Researcher: We begin with an 83-residue minibinder posed against the four helix bundle protein from Croceivirga radicis, whose sequence here may be one domain of it.

Target sequence: MSSQAYSNLPVYQKSLALKDLSAAVAHYFAKDYSNYKLSRTASLRDVIANSLITDTSLIIASIENASNATCSASRARNASQINIIIRNLLSYCNGLEKDGVKEREYLNLLRFELKAFRKSFKVWRKSILK

Starting binder, our first template: MSEIEKLAEFILKILAEIKKNGKVNFSEIREAIKEIKGFNKKDRKGFKPFLSALLRYLKRFADDDDSDDDDIEEAIKELKKLL

The predicted pose of the binder on its target:
């Protein structure tokens, strides 16, 4: 499988780390270990868990799309989408706490990873919007 | 708590300790790998998100530090075999 030029970018590597951690946290809180895809959407917790997975996948797709884009408008749209998703991911952590989750350390681990991603994203955003 | 849930929690605790302490407990990682190998292939798929997250953390450690390369490389190799 060939490597893409963006695969060595710090923002891309951190997006992969964020995605993998988000999936682990999502499966853990949903108590759904049947496969690597969540199977339930019955509760708020289930909905948030699925959103963690889909939104982090969308971050990765947005980085890929921006990296392949030929015009600055497309790069800006993808960067704006990532910024919205970052805010959503924080809200999902808050939503899990409000739903009664006790394992704050796993949410704080996710918040830390998100903070590290956001730092790399800000640097990368400047580089692609020049 | 089911055996799957206990192991998933164990892996998350390993990740949290790596972040909190800035160090890797390889005896715990080896124990987690041994327990996962005791599950059939269908049930092992349920651990892929947890194993992928753990692998990412170990690769980060391998890149950032002069830690014991033998332990880190062996853990990475074993995790890749499970994925």
């Amino acid at each position: 499988m060939s490597s893409q030029a963006y695969s060595n970018l710090p923002v891309y590597q951190k997006s992969l780390a964020l995605k993998d951690l988000s999936a682990a946290v999502a499966h853990y809180f949903a108590k759904d270990y049947s496969n690597y895809k969540l199977s339930r959407t019955a509760s708020l917790r289930d909905v948030i868990a699925n959103s963690l997975i889909t939104d982090t996948s969308l971050i990765i797709a947005s980085i890929e799309n921006a990296s392949n884009a030929t015009c600055s408008a497309s790069r800006a749209r993808n960067a704006s989408q990532i910024n919205i998703i970052i805010r959503n991911l924080l809200s999902y952590c808050n939503g899990l706490e409000k739903d009664g989750v006790k394992e704050r350390e796993y949410l704080n681990l996710l918040r830390f990873e998100l903070k590290a991603f956001r730092k790399s994203f800000k640097v990368w955003r400047k580089s692609i919007l020049k | 708590m089911s055996e799957i849930e206990k192991l998933a929690e164990f892996i998350l605790k390993i990740l949290a300790e790596i972040k909190k302490n800035g160090k890797v407990n390889f005896s715990e990682i080896r124990e987690a790998i041994k327990e996962i190998k005791g599950f059939n292939k269908k049930d092992r798929k349920g651990f892929k998100p947890f194993l992928s997250a753990l692998l990412r953390y170990l690769k980060r450690f391998a890149d950032d530090d002069d830690s014991d390369d033998d332990d880190i490389e062996e853990a990475i190799k074993e995790l890749k075999k499970l994925l």

How does this binder sit on the target?

Modeller: It uses two of its helices. On binder helix 1, I4 and E5 lie near target Y33, with E5 also in a salt bridge to target K31. Further along, E9 and L12 reach Y28, L12 and K13 rest against Y106, and K19 covers L109 and F112. On binder helix 3, F50 nestles among A24, H27, Y28 and Y33. R56 pairs with D20, Y57 hydrogen-bonds to E113, and R60 forms a salt bridge with E113 while sitting close to the like charge of K14. All of this is computed: the structures and every binding effect we discuss are predictions, not measurements.

Researcher: Trial 1 is K19R, at the helix 1 position over L109 and F112. What does swapping one positive side chain for another do?

Modeller: It ranks better than the template, so R19 is carried forward. K19 packs against L109 and F112, and R19 packs against the same two residues. The listed contacts therefore don't explain the gain.

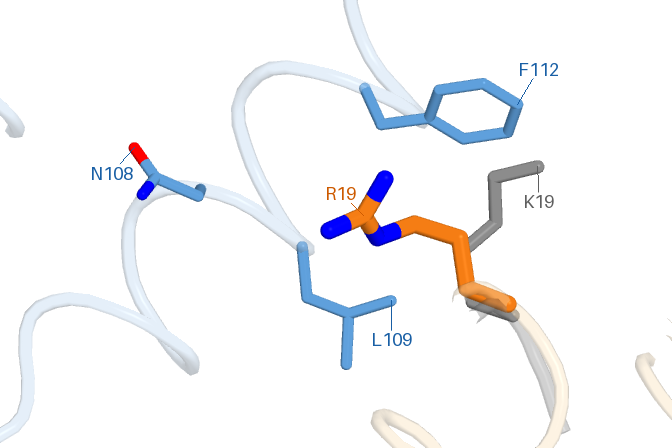
Close-up of K19R, with the old side chain in gray, the new one in orange and target residues N108, L109 and F112 in blue. Only one of the repeated predictions is pictured each time, with dashes for its possible hydrogen bonds; the description keeps to bonds found in a majority of the models.

Researcher: Trial 2 pairs L12I on helix 1 with Y57D on helix 3. One is a subtle change of shape, the other swaps an aromatic for an acid. How does the pair fare?

Modeller: It ranks far worse, and the template stays. In the template, L12 packs on Y28 and Y106, while Y57 packs on L109 and hydrogen-bonds to E113. With both mutations the model finds no placement it trusts, so there are no new contacts to read. D57 would bring a negative charge near E113, which may contribute, but the pair doesn't separate the two effects.

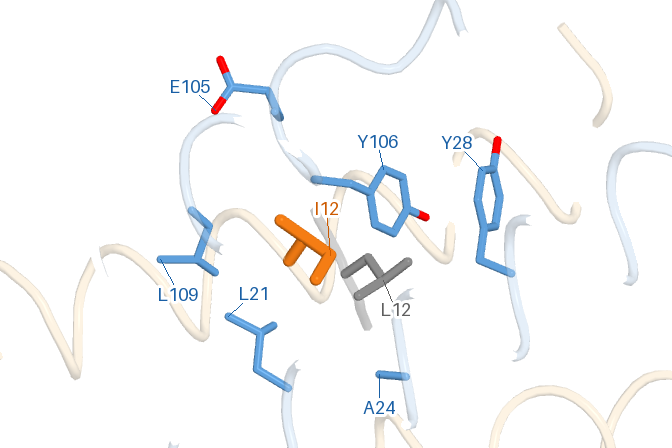
Close-up of L12I, with target residues L21, A24, Y28, E105, Y106 and L109.

Researcher: Trial 3 changes four helix 3 residues: F50L, A53K, Y57W and R60D. Does that face tolerate it?

Modeller: Predicted binding is far weaker, and the template is kept. Before the change, F50 fills the space around A24, H27, Y28 and Y33, A53 rests on D20, Y57 engages L109 and E113, and R60 pairs with E113. Afterwards the docking is too uncertain to interpret. Turning R60 into an acid beside E113 plausibly creates repulsion, but the blame can't be divided among four mutations.

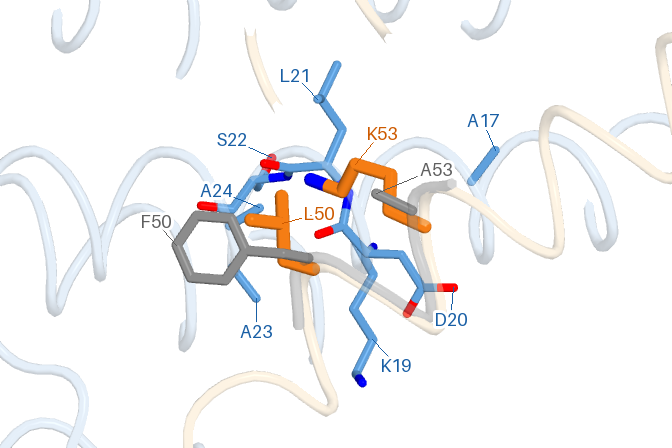
Close-up of F50L and A53K, the variant laid onto the earlier design's pose, with target residues A17, K19, D20, L21, S22, A23 and A24.

Researcher: Trial 4 looks gentler: I4V and L12M on helix 1, A53V and Y57F on helix 3. Is mild chemistry safer?

Modeller: Not here: the set ranks far worse, and the template doesn't change. I4 had packed on Y33, L12 on Y28 and Y106, A53 on D20, and Y57 on L109 with its hydrogen bond to E113. The variant has no reliable docked position. F57 lacks the hydroxyl of tyrosine, so losing the bond to E113 is one possible cost, though the four changes aren't tested apart.

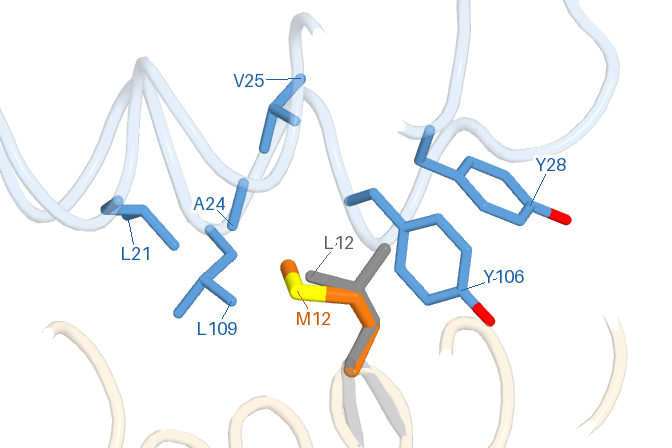
Close-up of L12M, the variant laid onto the earlier design's pose, with target residues L21, A24, V25, Y28, Y106 and L109.

Researcher: Trial 5 has S52K and R60L, both on helix 3. R60L gives up a salt bridge with E113. What happens?

Modeller: The pair ranks better and becomes the template. S52 packs on D20, whereas K52 only grazes it, and L60 makes just a light contact with A17. E113 isn't left alone, though: R19 now forms a salt bridge with it, and Y57 packs on it. P49 loses its packing on A23 and A24. Removing R60's positive charge from beside K14 may help, but the two mutations arrive together.

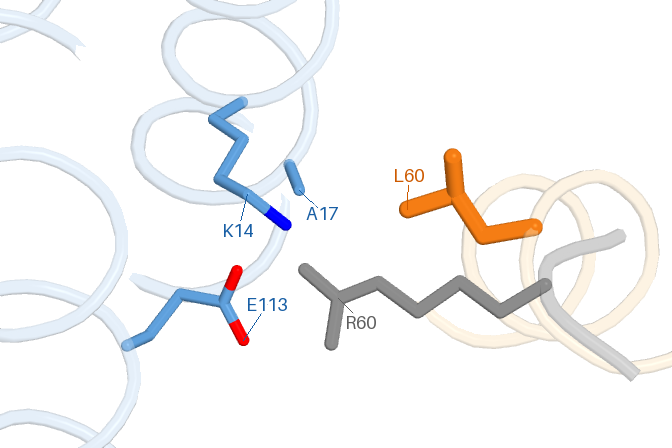
Close-up of R60L, with target residues K14, A17 and E113.

Researcher: Trial 6 is L12F alone, putting an aromatic ring in the middle of helix 1. Does it find more to hold?

Modeller: Predicted binding is essentially unchanged, so the template keeps L12. The contacts do spread: L12 touches Y28 and Y106, while F12 reaches L21, A24, V25, Y28 and Y106. A8 also gains Y28, and K20 gains L109 and F112, but I4 lets go of Y33. The larger ring probably explains the wider reach, yet the added contact brings no clear benefit.

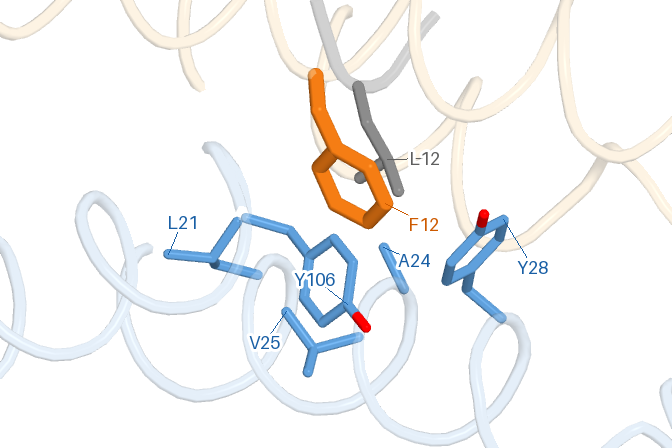
Close-up of L12F, with target residues L21, A24, V25, Y28 and Y106.

Researcher: Trial 7 goes smaller at that position with L12V and adds G46W on helix 3, where G46 lightly touches Y33, S34 and N35. Does the tryptophan pay off?

Modeller: The pair ranks about level with the template, which stays. V12 packs on E105 and Y106 but no longer on Y28. W46 packs on H27, Y28 and Y33, and hydrogen-bonds to H27 through both its side chain and its backbone. Meanwhile F50 loses H27 and Y33, and E9 loses Y28, although E5 and A8 pick up Y28 and L15 picks up L109. The large new side chain seems to trade contacts with its neighbors rather than simply add them.

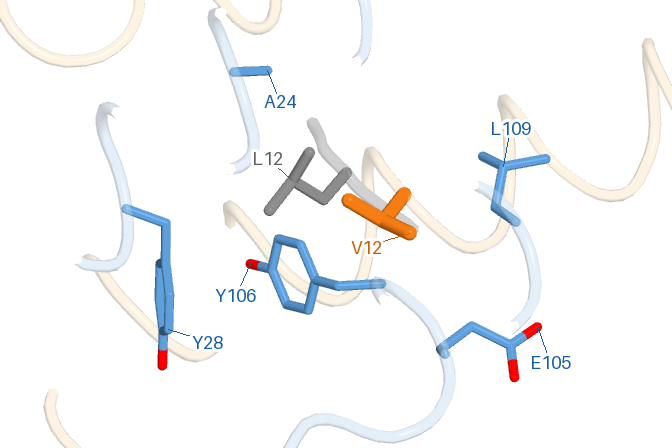
Close-up of L12V, with target residues A24, Y28, E105, Y106 and L109.

Researcher: Trial 8 combines K48R and A53F on helix 3. K48 lies against N35, and A53 against D20. Is there room for a phenylalanine?

Modeller: Apparently not: the pair ranks far worse, and the template remains. No trustworthy docking emerges, so the new contacts are unknown. K48R keeps its positive charge, while A53F adds a lot of bulk at a small residue facing the target. Crowding at 53 is a reasonable suspicion, but not an isolated result.

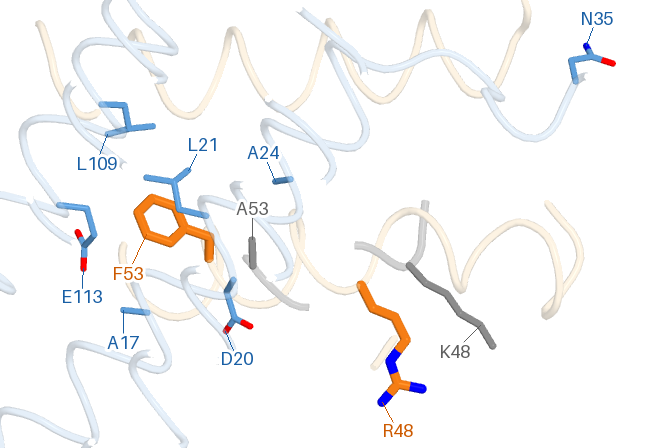
Close-up of A53F and K48R, with target residues A17, D20, L21, A24, N35, L109 and E113.

Researcher: Trial 9 spans both helices: E9T, K13V, F50Y and R56E. Where does that leave the binder?

Modeller: Predicted binding is far weaker, and the binder lands somewhere else on the target. The template holds. There, E9 hydrogen-bonds to Y28, K13 packs on Y106, F50 sits among A24, H27, Y28 and Y33, and R56 pairs with D20. In the new pose, T9 meets R40, V13 meets S39 and V47, and Y50 packs on L44, I48 and G95 and hydrogen-bonds to the backbone of G95. E56 pairs with R87. An acid at 56 would face D20 in the original site, which may disfavor that pose, but the other three mutations could matter too.

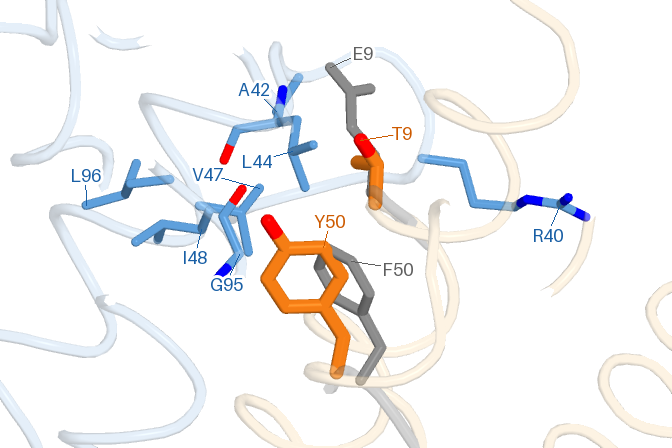
Close-up of F50Y and E9T, the old binder laid onto the new pose, with target residues R40, A42, L44, V47, I48, G95 and L96.

Researcher: Trial 10 is a single mutation, E5Y, at the residue paired with K31. Can tyrosine make up for the lost charge?

Modeller: It ranks worse, so E5 stays in the template. E5 packs on K31 and forms a salt bridge with it. Y5 instead packs on Y28 and D32 and hydrogen-bonds to Y28 and E103. Those replacements don't compensate in the prediction, probably because K31 loses its negative partner.

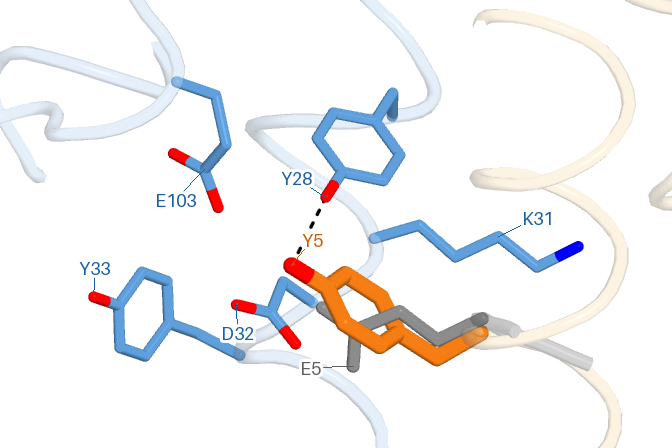
Close-up of E5Y, with target residues Y28, K31, D32, Y33 and E103.

Researcher: Trial 11 joins A8E on helix 1 to Y57W on helix 3. What does the template have at those spots, and does the swap work?

Modeller: The pair ranks far worse, and the template stands. A8 makes slight contact with Y28 and Y33, while Y57 packs on and hydrogen-bonds to E113. The variant can't be docked with confidence. E8 would put a charge beside two aromatic rings, a plausible handicap, but W57 changes at the same time.

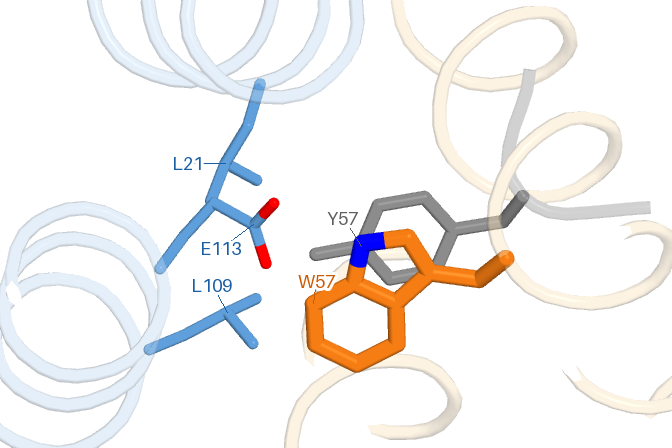
Close-up of Y57W, with target residues L21, L109 and E113.

Researcher: Trial 12 is K52V, revisiting the helix 3 position near D20. Does the lysine's charge matter there?

Modeller: Seemingly little: predicted binding is unchanged, and K52 remains in the template. K52 only brushes D20, while V52 packs on it. Valine can't offer D20 a charge, so closer packing and lost charge may roughly cancel.

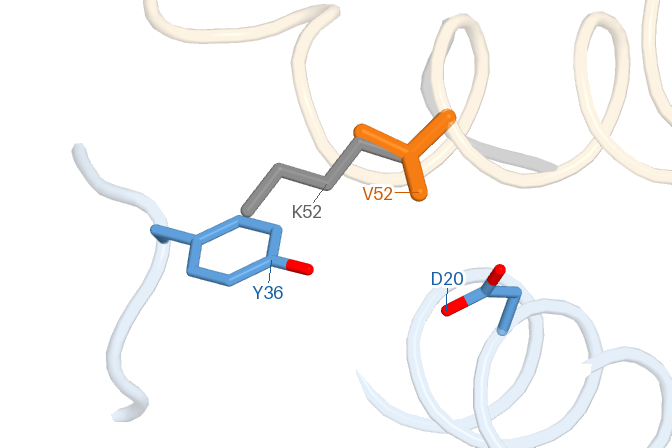
Close-up of K52V, with target residues D20 and Y36.

Researcher: Trial 13 makes four changes: L12Q and A16L on helix 1, R56I and Y57K on helix 3. How does that turn out?

Modeller: It ranks far worse, leaving the template in place. L12 had packed on Y28 and Y106, A16 had lightly touched E105 and L109, R56 had paired with D20, and Y57 had held E113. No dependable pose replaces them. I56 can't form the salt bridge with D20, one likely loss among several possible ones.

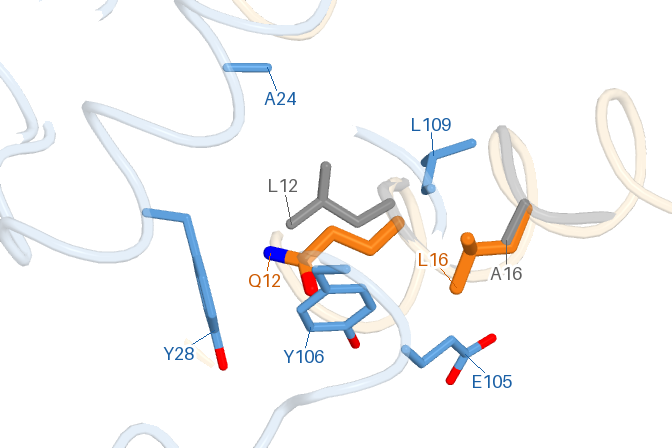
Close-up of L12Q and A16L, the variant laid onto the earlier design's pose, with target residues A24, Y28, E105, Y106 and L109.

Researcher: Trial 14 brings two prolines: A8N, K13M and L15P on helix 1, with G46P on helix 3. What do they do?

Modeller: Predicted binding is far weaker, and the pose shifts. The template is retained. N8 gains hydrogen bonds to Y28 and Y106, but M13 has no lasting contact where K13 packed on Y106. P15 just touches E105, where L15 had brushed L21 and L109, and P46 slightly touches A24 instead of Y33, S34 and N35. Proline tends to break helices, so L15P may distort helix 1, though the four mutations can't be ranked by harm.

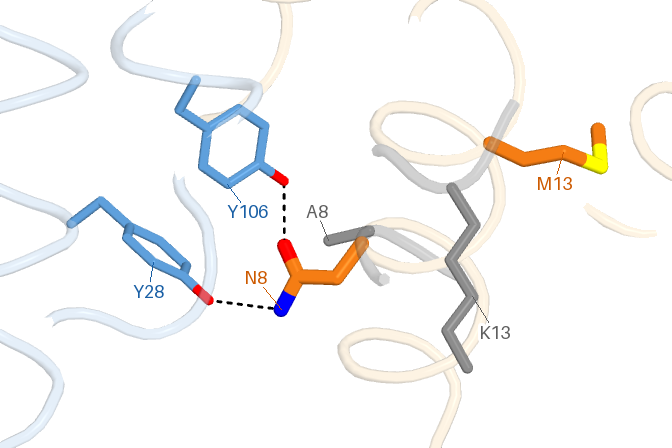
Close-up of A8N and K13M, the old binder laid onto the new pose, with target residues Y28 and Y106.

Researcher: Trial 15 combines A8I and L12F on helix 1 with D63R and D64E on helix 3. Residues 63 and 64 have no steady target contact so far. Does anything change?

Modeller: Yes, the set ranks better and becomes the template. I8 packs on Y28 and Y33, where A8 hardly reached, and F12 packs on A24, V25 and Y106. R63 packs on Q13 and hydrogen-bonds to N8, while E64 forms a salt bridge with K14. E5 gains a hydrogen bond to Y33, though E9 loses Y28. Larger nonpolar contact at 8 and opposite charges at 64 and K14 both fit the gain. L12F alone changed nothing in trial 6, but the shares remain unresolved.

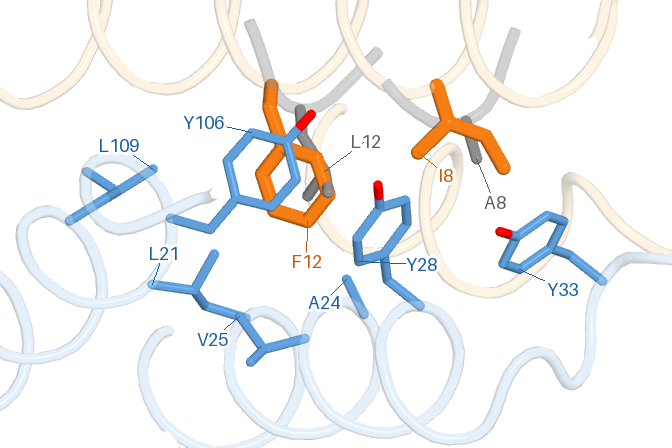
Close-up of L12F and A8I, with target residues L21, A24, V25, Y28, Y33, Y106 and L109.

Researcher: Trial 16 tests E5W and R19W on helix 1 with G46H and Y57I on helix 3. Can bulk replace those polar contacts?

Modeller: It ranks far worse, so the template is unchanged. E5 had a salt bridge with K31 and a hydrogen bond to Y33; W5 packs on Y28 and K31. R19 had a salt bridge with E113; W19 only packs, on L109, F112 and E113. H46 lightly touches H27, and I57 has no stable contact where Y57 packed on A17 and hydrogen-bonded to E113. I4 and I8 also lose Y33. The likely problem is that K31 and E113 lose their polar partners, though the mutations aren't separated.

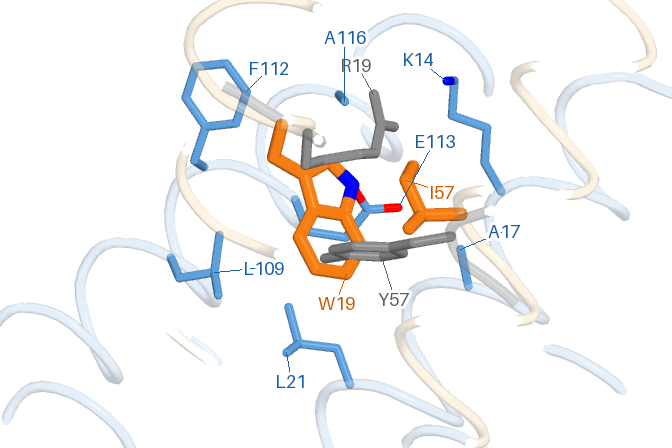
Close-up of R19W and Y57I, with target residues K14, A17, L21, L109, F112, E113 and A116.

Researcher: Which design stands at the end?

Modeller: The template from trial 15 is the overall best. It ranks far better than the starting design, and its predicted interface is confident. It carries K19R, S52K, R60L, A8I, L12F, D63R and D64E.

Final binder: MSEIEKLIEFIFKILAEIRKNGKVNFSEIREAIKEIKGFNKKDRKGFKPFLKALLRYLKLFAREDDSDDDDIEEAIKELKKLL

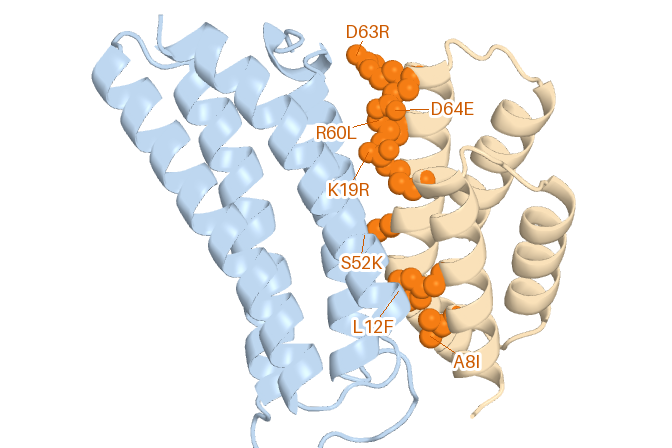
The whole final complex, with the target in pale blue, the binder in pale orange and the side chains that differ from the start as orange spheres.

Researcher: So what does this target want from a binder?

Modeller: The predictions favor nonpolar side chains on helix 1 facing the target's aromatic patch: I4 and I8 against Y28 and Y33, and a nonpolar residue at 12 near Y106, where leucine and phenylalanine rank alike when swapped alone. Beside that patch, position 5 wants an acid for K31; tyrosine there ranks worse on its own. Position 19 favors arginine, which in the final model also pairs with E113.

On helix 3, F50 fills the pocket formed by A24, H27, Y28 and Y33, R56 answers D20, and Y57 holds E113. Keeping all three is the cautious choice: every set that alters any of them ranks far worse, though none was changed alone. Position 53 probably wants to stay small, with the same caveat. Position 52 is forgiving. R63 and E64 extend the interface to N8, Q13 and K14, but their separate value is unknown.

What to avoid is an acid facing D20 or E113, extra positive charge crowding K14, and probably proline within helix 1. More contact isn't a goal in itself, since L12F widens its reach in trial 6 without improving predicted binding.